# Design review of a minibinder for a Streptomyces HAD-IA family hydrolase

The binder covers a largely hydrophobic stretch of β-strands and neighbouring helices on its target, a Streptomyces HAD-IA family hydrolase, with charged residues around the rim. The binder has 72 residues, forming two helices and three strands.

Target sequence: MSWSTPTTDRLEVQAAVTTTALPGALHFLESLPRDRWAVVTSGVTVLARARLRAAGLPTPPVLITADEVSHGKPAPDGYRMAAEKLGFAPARTVVFEDSTAGAKAGAAAGATVIGVGQRGLATDATIVVRDLRGLTWHDGVLSLAAADLLRC

Starting binder sequence: MPLFDEAEMSRELRDLARRRGRPATADDVIAVLLAHDERARRQGEPPRIKYERGRLYLNPDGEPPLAVVRLR

Predicted structure:
Amino acid sequence: MSWSTPTTDRLEVQAAVTTTALPGALHFLESLPRDRWAVVTSGVTVLARARLRAAGLPTPPVLITADEVSHGKPAPDGYRMAAEKLGFAPARTVVFEDSTAGAKAGAAAGATVIGVGQRGLATDATIVVRDLRGLTWHDGVLSLAAADLLRC
Amino acid sequence: MPLFDEAEMSRELRDLARRRGRPATADDVIAVLLAHDERARRQGEPPRIKYERGRLYLNPDGEPPLAVVRLR
């Protein structure tokens, strides 16, 4: 038995595959236009696909995996690549993150970062939401219920 | 240009909490964001943040933000 695999985030991704999607994730992602969202993950493609399937989430129009970037989070590379593949400047993007490294990556790319869940409170994100249930996207406008904001 | 500068907003929230002697609340976050947006508008920037009837609206001029979601 060997744990000398090439990626150090194998255990982290494994734990994430056993986790359910955040409340409201499916509904929110389904409300987005098909060409307006991406997933950026520290996992390799095979594991990312397994996570999406296990969580019951739709196939993202753009999926950026650890295989595809030169520098992982907190470097901005993944979020910049996602924006590029979707045809938007990174400053026009909103990143949802629950980790310090991911939030730093989003901010370094120039995106607006929204922290998610209690773990999001440990990030530098100004806006932190309890979960994704209160989010809606309509005509390019993202809205959220004030009741879902977590305290800094 | 992002909707707001994260470092600036975080500093303003920490400063507010310090002045009041209590943790920042959700209402404080909304107030700081709206004040930031008002300052930017006075300097010629388009409105990017609106608050109505308990909802916060980001990018109200309707140009599409990319929603980028971390896979948990």

All structures and binding outcomes here are computational predictions, and none has been measured. Each variant mutates the template, meaning the best binder so far, and is compared with it.

1. M1W enlarges a loop residue that only grazes target A91. L33F alters a helix contact with target T126 and I127, and Y57M a strand 2 contact with target V141 and S143. The variant is far inferior by the score. It has no reliable pose, so the loss cannot be traced to one mutation.

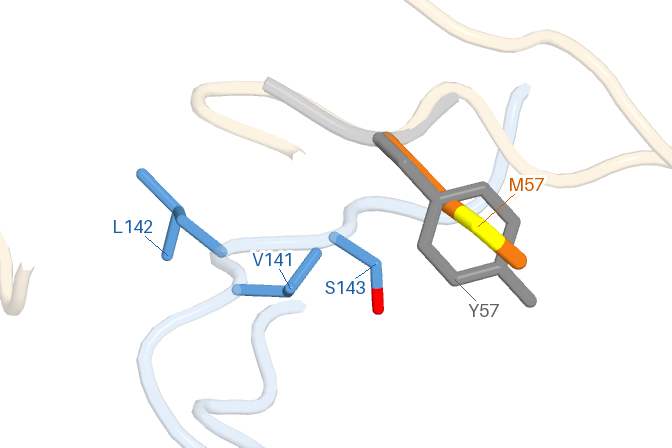
Y57M beside target V141, L142 and S143, with the old side chain gray, the new one orange and target residues blue, as in all close-ups. These views use one predicted model apiece and draw its polar contacts as dashes; the discussion ignores those that don't recur across predictions.

2. L56F enlarges a strand 2 leucine that pairs with and rests on target L144. L66R replaces a strand 3 leucine lying against target A83, L86 and T93. By the score, the result is inferior. F56 keeps its pairing and reaches target A146, but R66 finds no stable partner, probably because a charge suits that mostly nonpolar patch poorly.

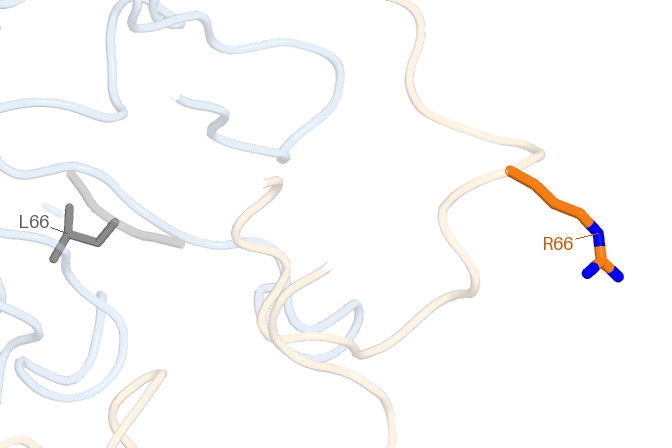
L66R, with the old binder laid onto the new pose and no target residue near enough to draw.

3. P2L changes a loop residue skimming target A91, G110 and T112, L56P replaces the partner of target L144, and R72K swaps the terminal arginine salt-bridged to target D98. This combination is far inferior, with no dependable pose. Proline lacks the backbone NH used in strand pairing, which makes L56P the likeliest cause.

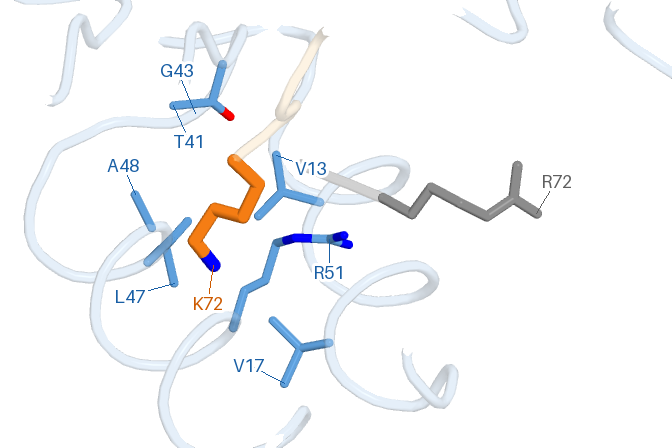
R72K, with the variant laid onto the earlier pose, near target T41, G43, A48 and R51.

4. R55A removes a strand 2 side chain that hydrogen-bonds to target G134 and S143. L58M replaces a leucine that touches target I127 and pairs with L142. The score marks the pair as far inferior, and the pose is uncertain. Alanine cannot supply those side-chain hydrogen bonds, though methionine may also fit less well.

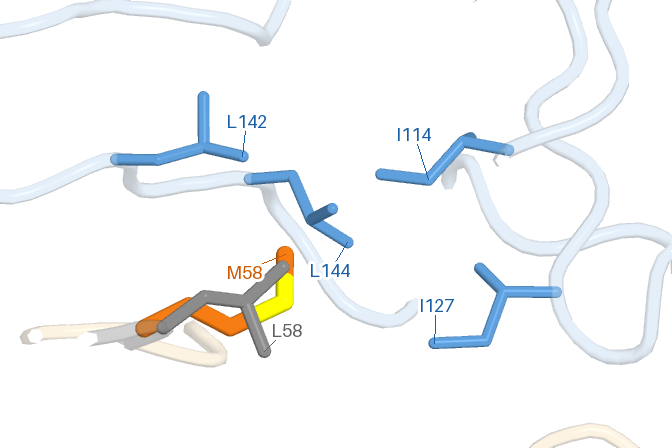
L58M among target I114, I127, L142 and L144.

5. L58S and L66Q make polar the leucines facing target I127 and L142, and target A83 and L86, respectively. V69W adds bulk where strand 3 pairs with target A38. The variant proves far inferior by the score and has no convincing placement. Weaker hydrophobic contact on both strands is a plausible reason.

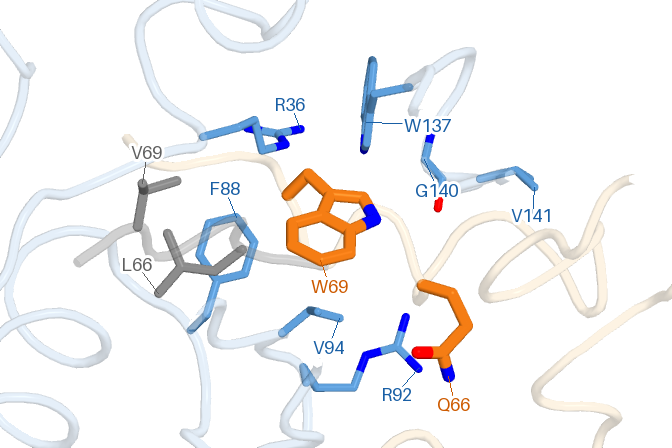
V69W and L66Q, with the variant laid onto the earlier pose, near target R36, F88, R92, V94 and W137.

6. L56E puts an acid in place of the leucine against target L144, while Y57F removes the hydroxyl from the ring on target V141 and S143. The outcome is far inferior, without a trustworthy pose. The cost of burying a carboxylate makes L56E the stronger suspect.

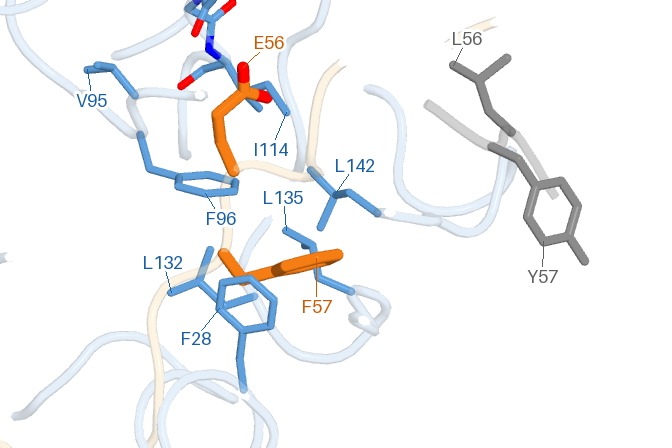
Y57F and L56E, with the variant laid onto the earlier pose, near target F96, I114, L135 and L142.

7. L58Q replaces the leucine on target I127 and L142, and L66R the one on target A83, L86 and T93. By the score this is far inferior. No clear pose emerges, consistent with both sites preferring nonpolar side chains.

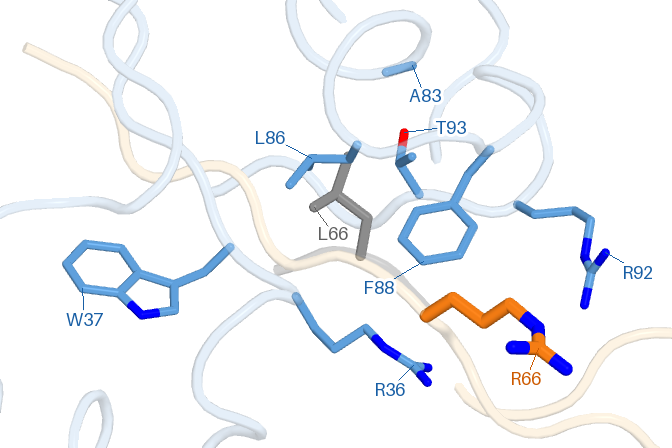
L66R near target R36, A83, L86, F88 and T93.

8. L56F again enlarges the residue on target L144, now with E63M, which changes a loop residue touching target R92. The variant is inferior, and its pose is unresolved. Both variants carrying F56 lose ground, hinting that leucine fits better, although neither isolates it.

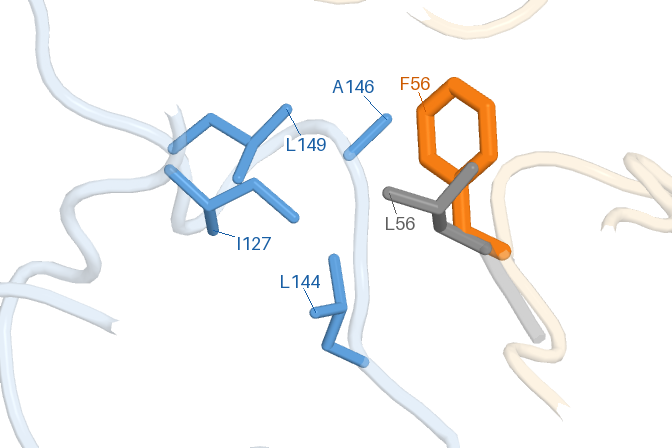
L56F beside target I127, L144, A146 and L149.

9. E6Q neutralizes a helix 1 residue that hydrogen-bonds to target V113 and T126. R70A removes a strand 3 arginine that forms salt bridges with target E97 and D98 but lies near K73. The pair is superior by the score, and this variant becomes the template. Q6 keeps the V113 hydrogen bond and rests against target T112 and V113. Strand 3 slips in register: A70 pairs with target A38 instead of F96, and binder V68 faces target F28, L32, F96 and W137. Removing charges from partly buried positions may help, but neither mutation can be credited alone.

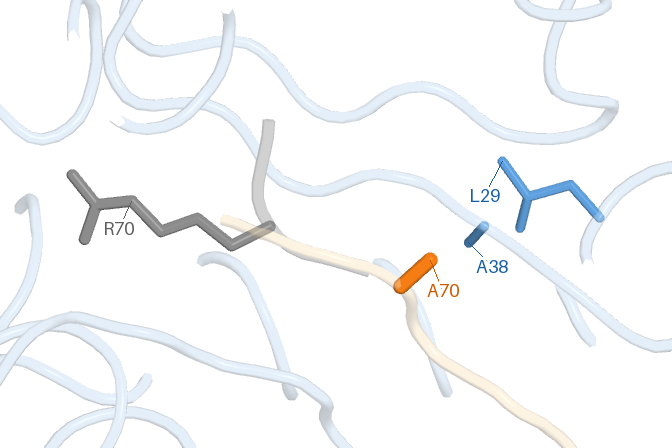
R70A, with the old binder laid onto the new pose, near target L29 and A38.

10. L66P changes a residue now touching target R92 and V94, and A67L enlarges one against target R36 and F88. The score rates this inferior. L67 reaches target F28, L32, V94, F96 and L142, while P66 meets R36, F88 and T93 on the target. Binder Q6 loses its hydrogen bond to target V113, but the contacts do not clearly explain the decline.

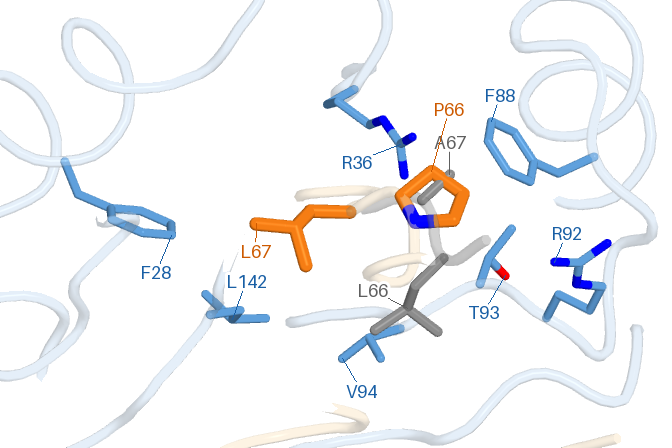
A67L and L66P, with the old binder laid onto the new pose, near target F28, R36, F88, V94 and L142.

11. M1F replaces the first residue, whose backbone hydrogen-bonds to target R92, and R72E reverses the charge paired with target D98. The variant is inferior by the score. F1 makes only glancing contact, and E72 turns to target T41, S42 and K73. Its new salt bridge to K73 may not make up for the one lost.

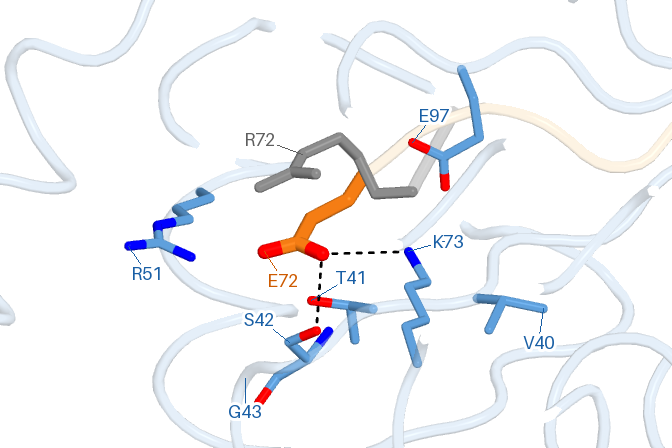
R72E near target T41, S42, K73 and E97.

12. S10Q lengthens a helix 1 residue just within reach of target D124 and T126. L58W enlarges the leucine on target I127 and L142. The result is far inferior. Q10 touches T126, while W58 keeps its backbone pairing but leans on target L144 in place of L142. The indole is probably too large for the leucine's space.

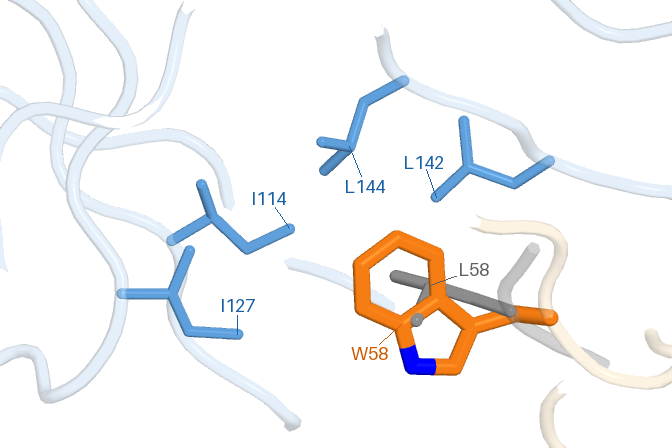
L58W among target I114, I127, L142 and L144.

13. M1G trims the residue hydrogen-bonded to target R92. A67L enlarges the alanine against target R36 and F88, and V68I the valine against target F28, L32, F96 and W137. Superior by the score, this variant becomes the template. The pose shifts and strand 3 regains its starting register. L67 fills the site formed by target F28, L32, V94, F96, W137 and L142, while I68 meets target V40, Y79 and T93. G1 contributes little contact, and binder R14 gains a salt bridge to target D124. Fuller packing on both faces of the strand is the likely benefit, though A67L did not suffice alongside L66P in variant 10.

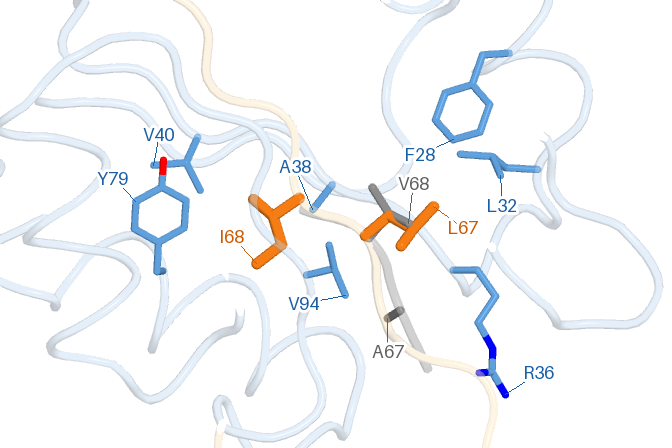
V68I and A67L near target F28, L32, A38, V40, Y79 and V94.

14. S10T adds a methyl to the serine hydrogen-bonded to target D124. L66P replaces a leucine now touching target R36, W37, A83, L86, F88 and T93 and pairing with R92 and V94. By the score, the variant is about level, and the template stays. T10 adds hydrogen bonds to target A125 and T126, while P66 retains only F88, T93 and the V94 pairing. Gains and losses may cancel.

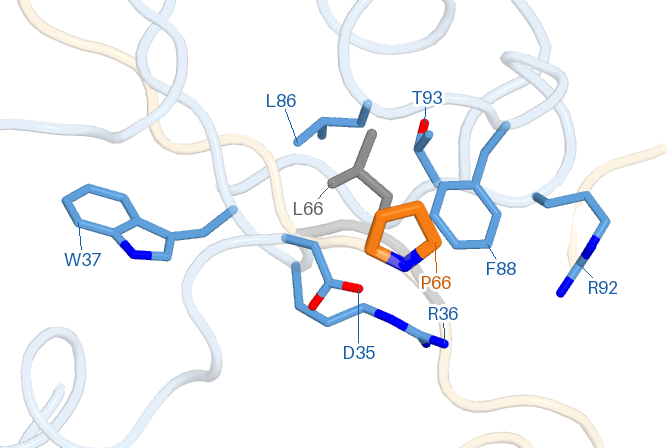
L66P near target R36, W37, L86, F88 and T93.

15. A7L enlarges a helix 1 residue that brushes target D124, and L66N makes polar the leucine spanning target A83, L86, F88 and their neighbours. This comes out inferior. L7 touches D124, and N66 keeps its backbone pairing but packs only against L86 and F88. An amide probably covers this patch less well than leucine.

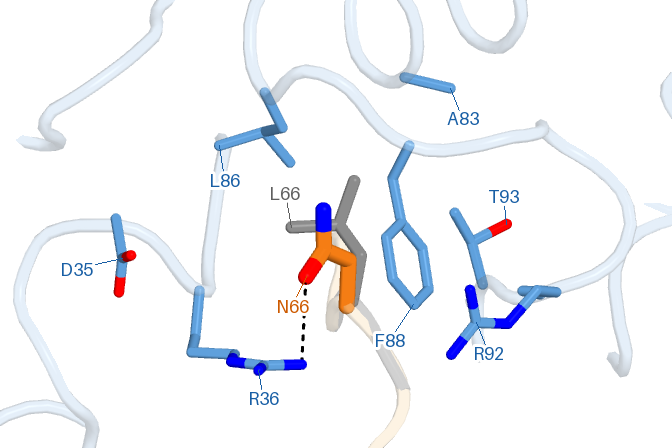
L66N near target R36, A83, L86, F88 and T93.

16. Q6F replaces the glutamine hydrogen-bonded to target V113, A26I enlarges a helix 2 contact with target L149, and R72Y removes the charge paired with target D98. The score finds the variant inferior. F6 spreads over target T112, V113, T126 and I127, I26 still meets L149, and Y72 is nearly free. Binder F4 and I30 lose packing, so crowding may add to the cost of the missing polar bonds.

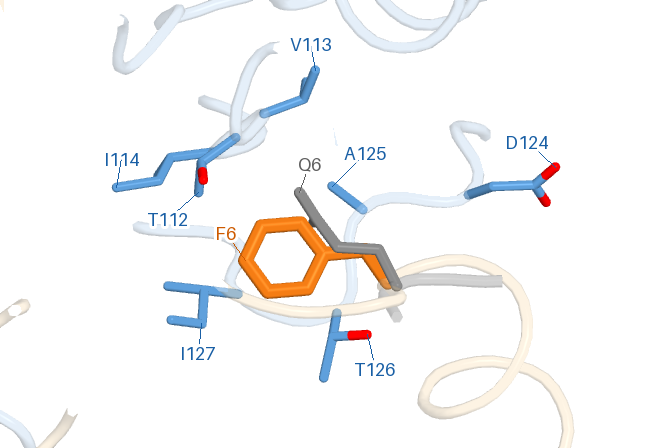
Q6F near target T112, V113, T126 and I127.

17. L33I reshapes the helix 2 contact with target T126 and I127, L58A shortens the residue on target L142, and I68V trims the one on target V40, Y79 and T93. The variant is inferior by the score. I33 loses T126, A58 still touches L142, and V68 trades T93 for target A38. The salt bridge from binder R14 to target D124 also disappears. Looser packing is a reasonable, unproven explanation.

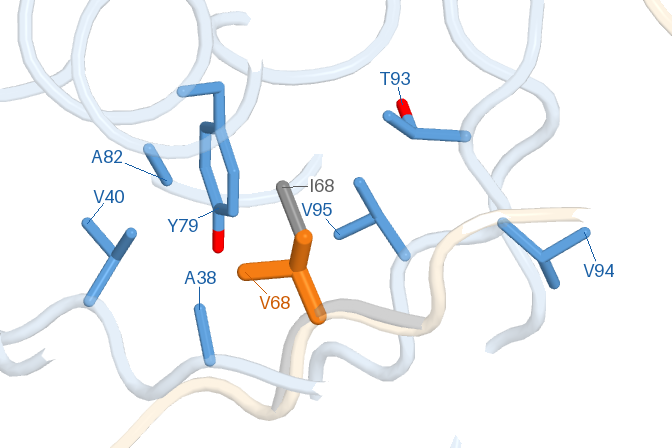
I68V near target A38, V40, Y79 and T93.

The best design is variant 13, carrying M1G, E6Q, A67L, V68I and R70A. It is far superior to the start by the score, and its interface is predicted with confidence.

Final binder sequence: GPLFDQAEMSRELRDLARRRGRPATADDVIAVLLAHDERARRQGEPPRIKYERGRLYLNPDGEPPLLIVALR

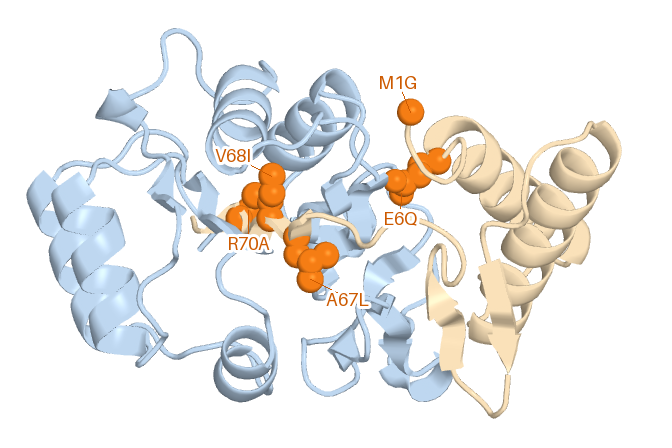
The final complex, with the target pale blue, the binder pale orange and side chains that differ from the start as orange spheres.

The predictions favor a binder that pairs two strands with the target's backbone and packs them with aliphatic side chains. On strand 3, binder L66 covers target A83, L86 and F88, L67 fills the site around target F28 and F96, I68 meets target V40 and Y79, and L71 sits against target V39 and L52. Position 70 can be as small as alanine. On strand 2, leucines at 56 and 58 are favored against target L144 and L142. Around this core, the modelled interface uses polar binder residues: Q6 at target V113, R55 at target G134 and S143, and R14 and R72 at target D124 and D98.

The predictions disfavor polar or charged residues at binder positions 56, 58 and 66, proline at 56, large rings at 56 or 58, and loss of the arginine at 55 or 72. Since every variant combines mutations, these preferences are inferences from the overall pattern.